# Designing a nanobody against a Scytonemataceae lipoprotein

The target is a lipoprotein from Scytonemataceae, or possibly one domain of it.

Target sequence: MVSVKKSLCLNYAIALLYLLTSCSVPYQTVRIKDVRKLENINISKASSQGNIHSISIRGTGKLDGTANIGLIVDGKLYKSEKAHNSINFKWDNDWYSNTAVIRYSPIDVKSGELTIDYRFHN

Starting nanobody, numbered sequentially along the chain: QVQLQESGGGLVQAGGSLRLSCTTSGLTNNGWEISWFRQAPGEEREFVGAILRSNGSTDYADSVKGRFTISRDNAKNTFYLQMNSLKTEDTAVYYCAAVDLLPPLRYEDYDYWGQGTQVTVSS

Structure prediction before any mutation:
Amino acid sequence: MVSVKKSLCLNYAIALLYLLTSCSVPYQTVRIKDVRKLENINISKASSQGNIHSISIRGTGKLDGTANIGLIVDGKLYKSEKAHNSINFKWDNDWYSNTAVIRYSPIDVKSGELTIDYRFHN
Amino acid sequence: QVQLQESGGGLVQAGGSLRLSCTTSGLTNNGWEISWFRQAPGEEREFVGAILRSNGSTDYADSVKGRFTISRDNAKNTFYLQMNSLKTEDTAVYYCAAVDLLPPLRYEDYDYWGQGTQVTVSS
Repeated sequence: MVSVKKSLCLNYAIALLYLLTSCSVPYQTVRIKDVRKLENINISKASSQGNIHSISIRGTGKLDGTANIGLIVDGKLYKSEKAHNSINFKWDNDWYSNTAVIRYSPIDVKSGELTIDYRFHN
Repeated sequence: QVQLQESGGGLVQAGGSLRLSCTTSGLTNNGWEISWFRQAPGEEREFVGAILRSNGSTDYADSVKGRFTISRDNAKNTFYLQMNSLKTEDTAVYYCAAVDLLPPLRYEDYDYWGQGTQVTVSS
């Protein structure tokens, strides 16, 4: 029931307005522009969010071929996923920056679609 | 074994142009990505742009889009960074780096790096 979640947010009257905006921040969606081309995707927290402590990244789609999807930290590939055919991956990571870079690298891709959904957590 | 050597750095006036080269050896497959980075004194290393060995596709940092172009010469195993409309804020040591994207999934990147070449843009 909705009441339990509302009651938790409503029990702290002044902080509830602040928490309600945080609780309602949805996943943001970015589509890879052209799956045959290298792309760095810059993503950021919503302006309403405070300090970030983690990030959730979801990839869905399909590719005719193979690509690498990487999470970049300090200019280096920190974490990556090989994307081949049917794509459905999830990353949940500690994260303390307001921004992140996702690097899409099509090694051998003829066609397809790939969507990245992300959410910063405060 | 992978080796990278940058060359072509130097002193140039603002508004000028310079071409850097990254000569490579040991790139044994088509899944390599070559990137350019730069680092000014006291700053973190900054991504400049990248090129895929397989199809020549490129991407660039917003700060250099429209001014910098990365290209390749497969016969010479050399990658180029053409820098036009240079600004004083482009002053940095420029590095090329390579990563093999074909190995199985990894949580850490194993980049190979050149030693860097200094670019100084004077006003």

Nothing here is measured: every structure and every effect on binding is a model's prediction.

## 1. D111G

Q: The binder's Asp111, in CDR3, just grazes target Lys76. What does D111G do?

A: Computed binding is essentially unchanged, so the starting design stays. Gly111 has no lasting target contact, while binder Leu105 settles against target Leu77. The aspartate probably contributes little at this stage.

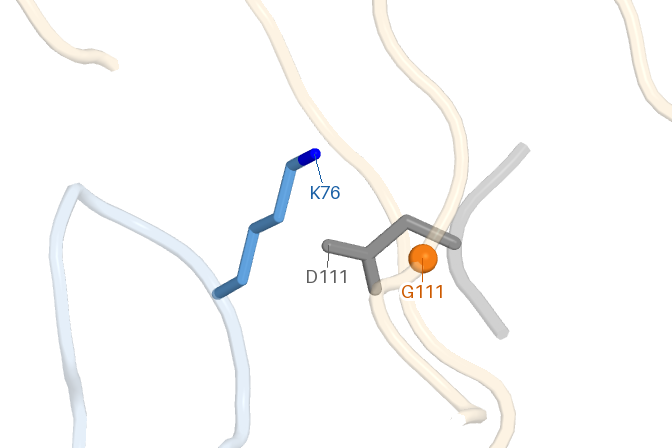
D111G near target Lys76, with the old side chain gray, the new one orange and the target blue. Only one of the repeated predictions is pictured each time, with dashes for its possible hydrogen bonds; the text counts only contacts that most of the models share.

## 2. A50I

Q: Binder Ala50, in CDR2, lightly brushes target Leu38. How does the larger side chain of A50I fare?

A: The substitution is computed to be unfavorable and is dropped. The model cannot place this variant reliably, so its contacts are unknown. A branched side chain may need more room than this position offers.

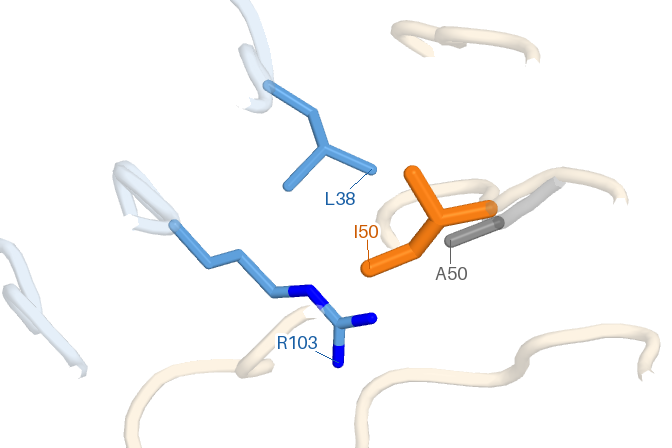
A50I laid onto the earlier pose, with target Leu38 and Arg103.

## 3. P103K

Q: Binder Pro103, in CDR3, makes only glancing contact with target Lys82. What follows from P103K?

A: A predicted gain makes this variant the best design so far. Lys103 finds no regular partner, and binder Asn55 loses its hydrogen bond to the target's Arg36 backbone. The contacts do not explain the gain, though removing proline may let the loop relax.

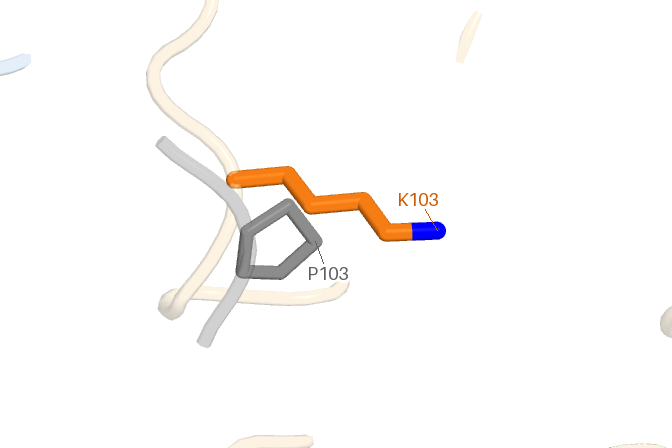
P103K, with no target residue close enough to draw.

## 4. D109E

Q: Binder Asp109, in CDR3, now has no consistent target contact. Does lengthening it with D109E matter?

A: The prediction is level with the best design so far, and Asp109 stays. Glu109 only skims target Leu77. Elsewhere, binder Val99 meets Leu77, binder Leu105 forms a backbone hydrogen bond with target Ser80, and binder Asp59 shifts its bond on target Asn40, all without net benefit.

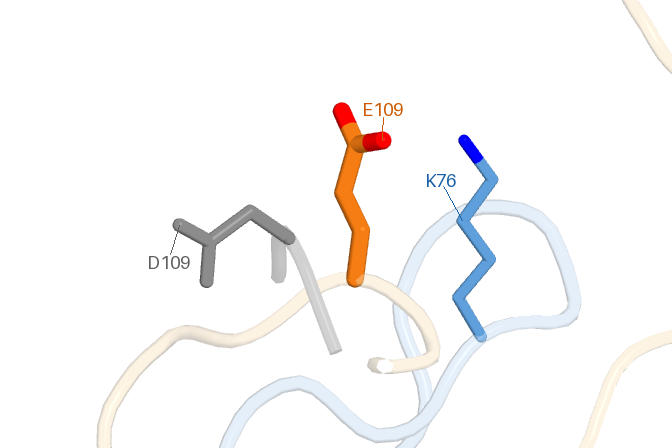
D109E, shown with target Lys76.

## 5. E33W

Q: Binder Glu33, in CDR1, lies against target Arg103 and forms a salt bridge with it. What happens with E33W?

A: Computed binding goes down sharply, and the variant is discarded. No dependable pose emerges. Tryptophan removes the charge pair and adds a large, rigid ring that probably does not fit.

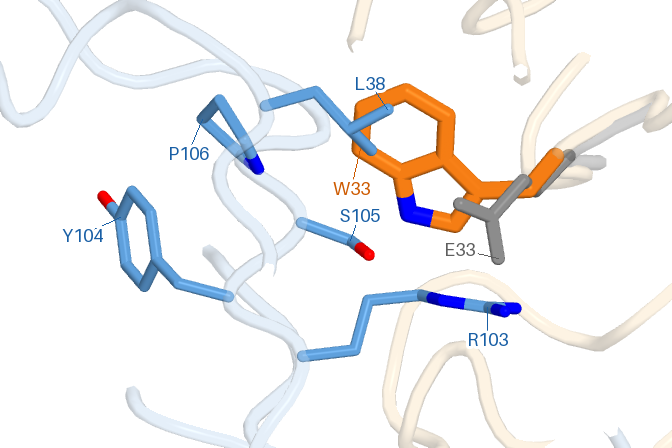
E33W laid onto the earlier pose, with target Leu38, Arg103, Tyr104, Ser105 and Pro106.

## 6. P104D

Q: Binder Pro104, in CDR3, has no persistent contact with the target. What is the effect of P104D?

A: This variant comes out ahead in the prediction and is carried forward. Asp104 also lacks a stable partner, but the backbone of binder Leu102 gains a hydrogen bond to target Lys82. The benefit may be indirect, with the loop adopting a shape that proline restricts.

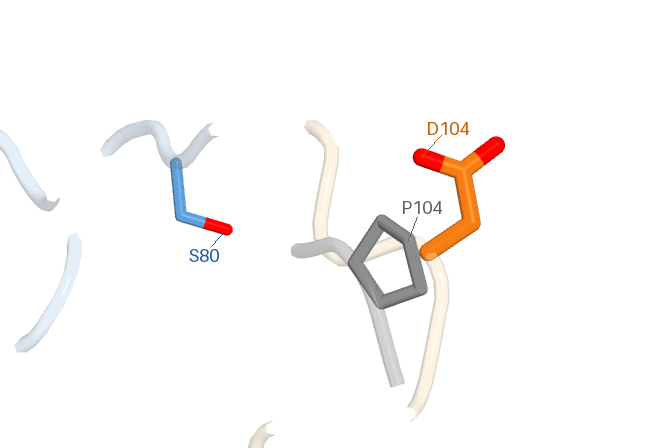
P104D near target Ser80.

## 7. E33A

Q: Binder Glu33 forms a salt bridge with target Arg103 and a hydrogen bond with target Ser105. What does trimming it with E33A do?

A: The substitution is expected to hurt, so it is set aside. Ala33 keeps neither interaction, and binder Asn55 loses its hydrogen bond to the target's Pro106 backbone. Alanine seems too short to offer anything in exchange.

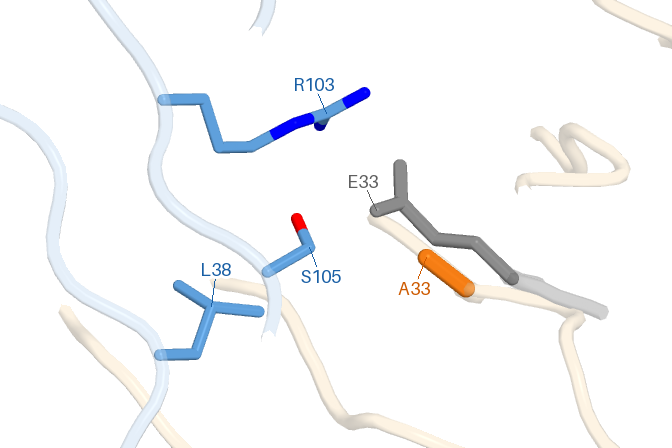
E33A with target Leu38, Arg103 and Ser105.

## 8. L101F

Q: Binder Leu101, in CDR3, rests against target Asn68 and Ile107. How does the aromatic substitution L101F compare?

A: It brings a large predicted loss and is rejected. Phe101 keeps both neighbors and also reaches target Leu77 and Ser105. However, binder Leu52 leaves Ser105, binder Leu105 leaves Leu77, and binder Asn55 loses its Pro106 bond. The ring may displace these residues, at a cost that a new salt bridge between binder Asp111 and target Lys76 does not repay.

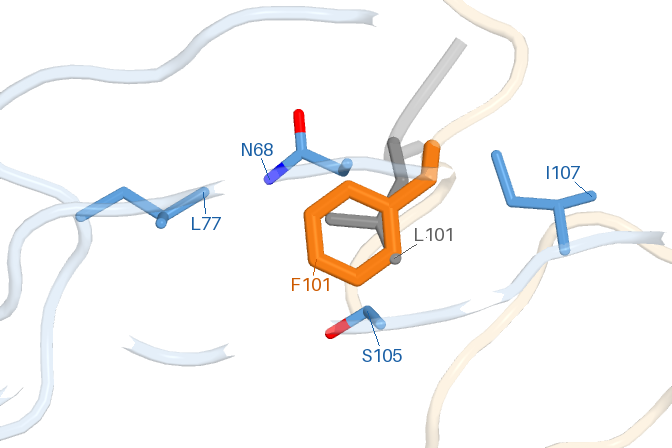
L101F among target Asn68, Leu77, Ser105 and Ile107.

## 9. E33L

Q: Binder Glu33 still pairs with target Arg103 and Ser105. What comes of E33L?

A: Computed binding goes up, and this becomes the best design so far. Leu33 nestles against target Leu38 and Arg103, although binder Asn55 loses its Pro106 bond and binder Trp113 leaves target Lys76. Since alanine and tryptophan both fall behind, a medium-sized nonpolar side chain appears to fit well enough to outweigh the lost salt bridge.

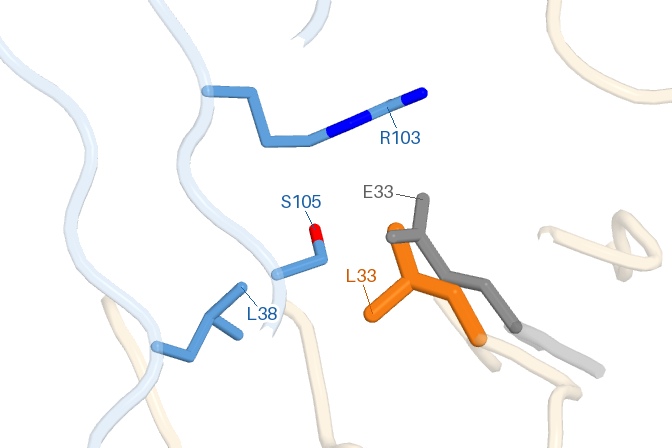
E33L with target Leu38, Arg103 and Ser105.

## 10. Y107R

Q: Binder Tyr107, in CDR3, leans on target Tyr78. What does Y107R change?

A: The prediction hardly moves, and tyrosine is retained. Arg107 makes no sustained contact. Binder Leu105 gains contact with target Ser80, while binder Asp59 loses its hydrogen bond to target Asn40. The tyrosine contact is probably dispensable.

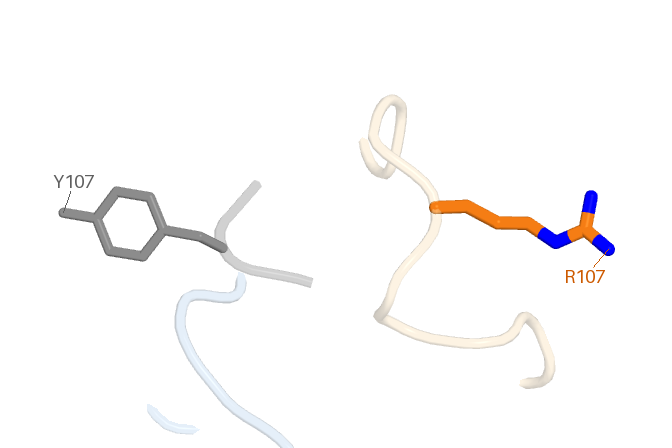
Y107R with the old binder laid onto the new pose and no target residue close enough to draw.

## 11. L101H

Q: Binder Leu101 sits against target Asn68 and Ile107. How does a polar ring, L101H, fare there?

A: The variant comes out far behind in the prediction and is dropped. Its pose is too uncertain to read contacts from. Histidine, like phenylalanine, is flat and rigid, so shape may be the shared problem; its polarity may also suit Ile107 poorly.

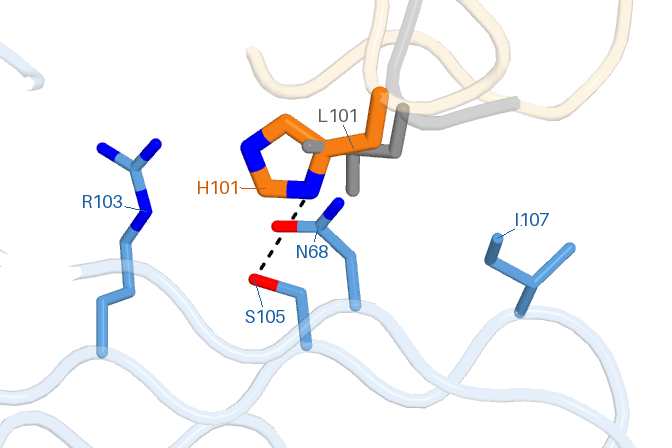
L101H with target Asn68, Arg103, Ser105 and Ile107.

## 12. L101F

Q: With Leu33 now in the binder, Leu101 still touches target Asn68 and Ile107. What does L101F do in this setting?

A: It is again computed to be strongly unfavorable, and leucine stays. The ring once more adds target Leu77 and Ser105 to its neighbors. Binder Leu105 and Trp113 gain contacts, but hydrogen bonds from binder Asp59 to target Asn40 and binder Leu102 to target Lys82 disappear. Touching more of the target evidently need not mean fitting it better.

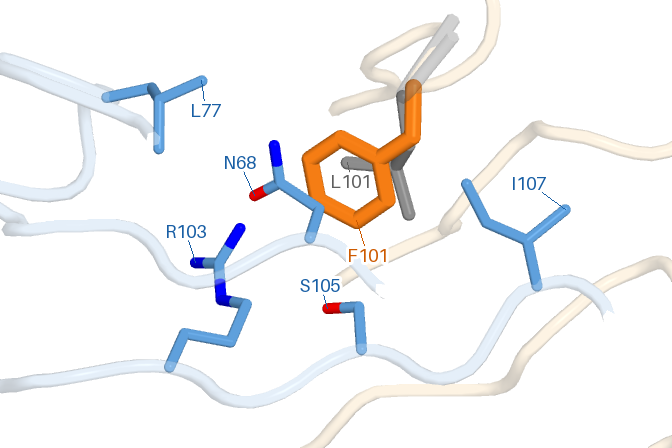
L101F with target Asn68, Leu77, Arg103, Ser105 and Ile107.

## 13. S54V

Q: Binder Ser54, in CDR2, hydrogen-bonds to the backbone of target Ile107. What is the result of S54V?

A: The result is a predicted loss, so serine remains. Valine only brushes target Pro106 and Ile107, and binder Asp59 loses its bond to target Asn40. The likely cause is the missing hydroxyl, since valine's side chain cannot satisfy a polar backbone group.

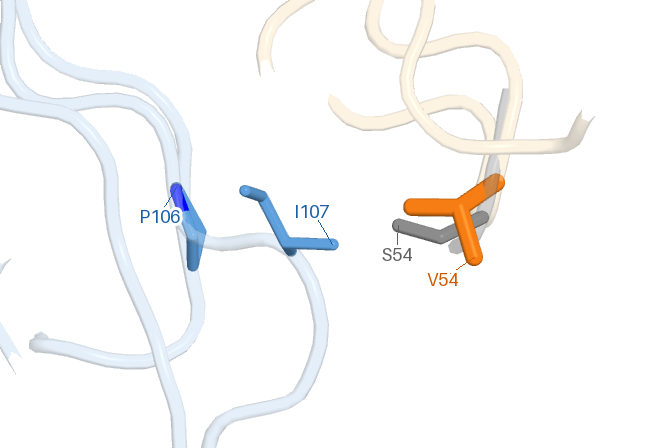
S54V beside target Pro106 and Ile107.

## 14. S57Q

Q: Binder Ser57, in CDR2, hydrogen-bonds to the backbone of target Leu38. What does the longer side chain of S57Q do?

A: It is expected to help greatly and joins the best design so far. Gln57 bonds to the backbones of target Arg36 and Leu38 and lies along Lys37 and Leu38. Its reach and its amide, which can both donate and accept hydrogen bonds, probably suit this loop.

The pose also shifts, which may contribute. Binder Phe37, Phe47 and Ser54 gain contact with target Lys76, Gly75 and Ile107, respectively. Binder Leu33 leaves target Leu38 and Arg103, and binder Asn55 gives up a bond to the Arg36 backbone.

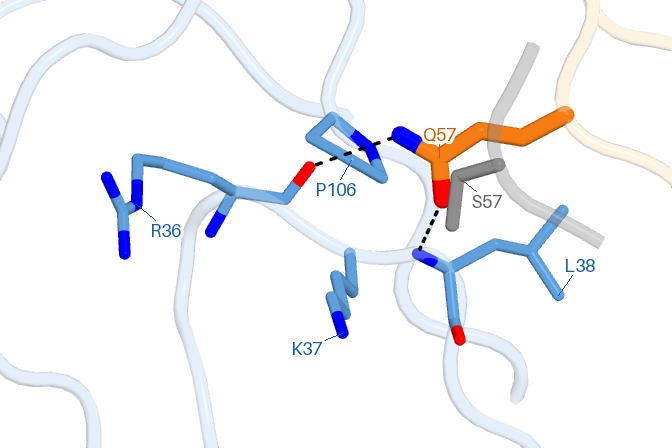
S57Q with target Arg36, Lys37, Leu38 and Pro106.

## 15. L52P

Q: Binder Leu52, in CDR2, fits against target Leu38, Ser105 and Pro106. What happens with L52P?

A: Computed binding goes down steeply, and the substitution is not kept. The model finds no trustworthy placement. Proline probably removes much of the nonpolar contact and may also distort the CDR2 backbone.

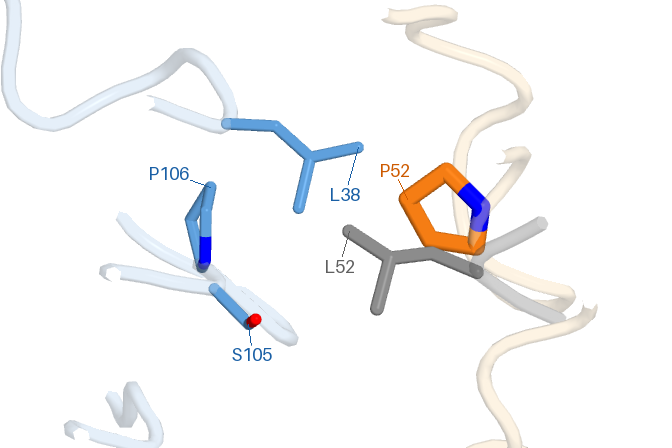
L52P with target Leu38, Ser105 and Pro106.

## 16. L102Y

Q: Binder Leu102, in CDR3, touches target Ile107. How does L102Y compare?

A: The two are about even in the prediction, so leucine stays. Tyr102 keeps Ile107 and reaches target Thr66. Binder Lys103 and Asp104 gain hydrogen bonds to target Ser80 and Lys82, but Asp104 also approaches the like-charged target Glu81. These effects may cancel.

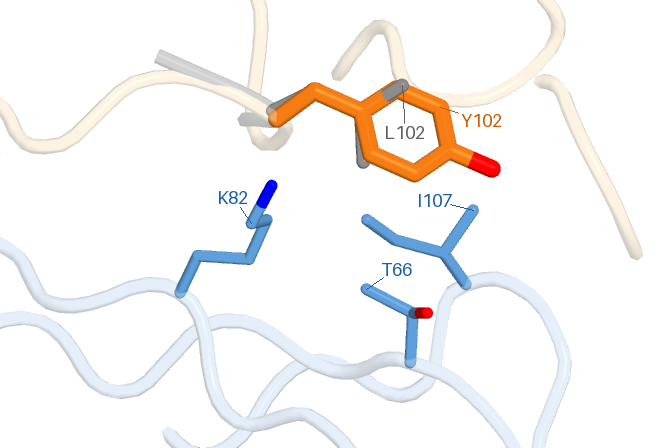
L102Y with target Thr66, Lys82 and Ile107.

## 17. N55Y

Q: Binder Asn55, in CDR2, hydrogen-bonds to the backbone of target Pro106. What does N55Y do?

A: A large predicted loss rules this variant out. Tyr55 spreads over target Pro106, Ile107 and Asp108 and bonds to the Val109 backbone, replacing the Pro106 bond. These contacts do not explain so large a drop, though the compact amide may fit the turn better.

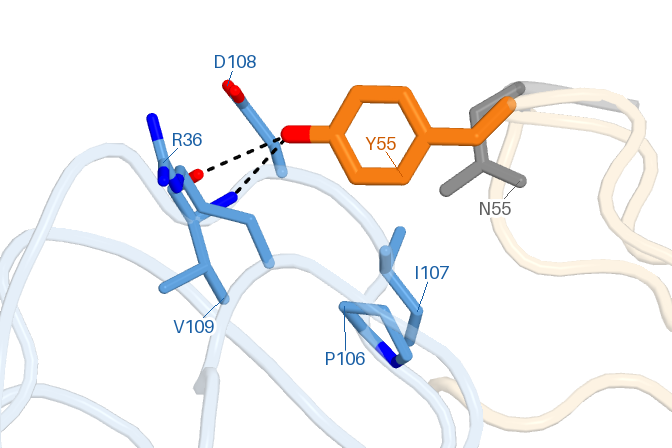
N55Y with target Arg36, Pro106, Ile107, Asp108 and Val109.

## The final design

The best design overall is the variant from trial 14, carrying E33L, S57Q, P103K and P104D. It comes out far ahead of the start in the prediction, with a confidently modelled interface.

Final sequence: QVQLQESGGGLVQAGGSLRLSCTTSGLTNNGWLISWFRQAPGEEREFVGAILRSNGQTDYADSVKGRFTISRDNAKNTFYLQMNSLKTEDTAVYYCAAVDLLKDLRYEDYDYWGQGTQVTVSS

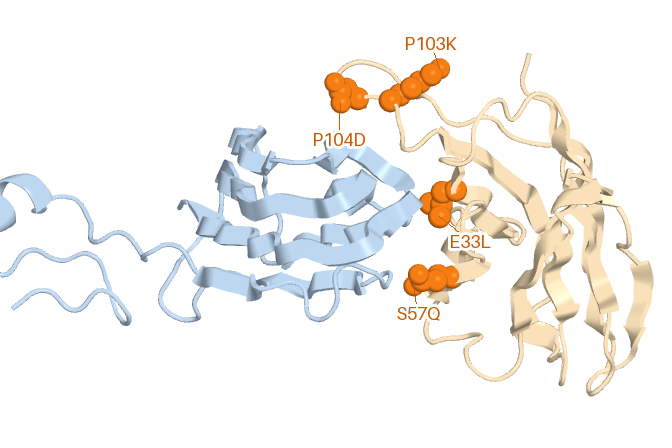
The final complex, with the target pale blue, the binder pale orange and the side chains that differ from the start as orange spheres.

## What this target wants from a binder

In CDR2, the predictions favor polar side chains that reach the target's backbone: Gln57 for Arg36 and Leu38, Ser54 for Ile107, and Asn55 for Pro106. They also favor leucine at binder position 52, against target Leu38, Ser105 and Pro106, and at 101, against target Asn68 and Ile107. Position 102 accepts leucine or tyrosine. Leucine does best of the residues tried at 33, though its contacts fade in the final pose, and lysine and aspartate are preferred to the prolines at 103 and 104.

The final model also pairs binder Asp59, Arg106 and Asp111 with target Arg103, Glu81 and Lys76, respectively. Binder Val99 and Leu105 cover target Leu77, while framework Phe37, Phe47 and Trp113 cover target Gly75 and Lys76. No variant tests these residues in that pose.

The predictions argue against rings at binder position 101, tryptophan or alanine at 33, isoleucine at 50, proline at 52, valine at 54 and tyrosine at 55. Overall, they favor moderately sized side chains and backbone hydrogen bonds over added bulk.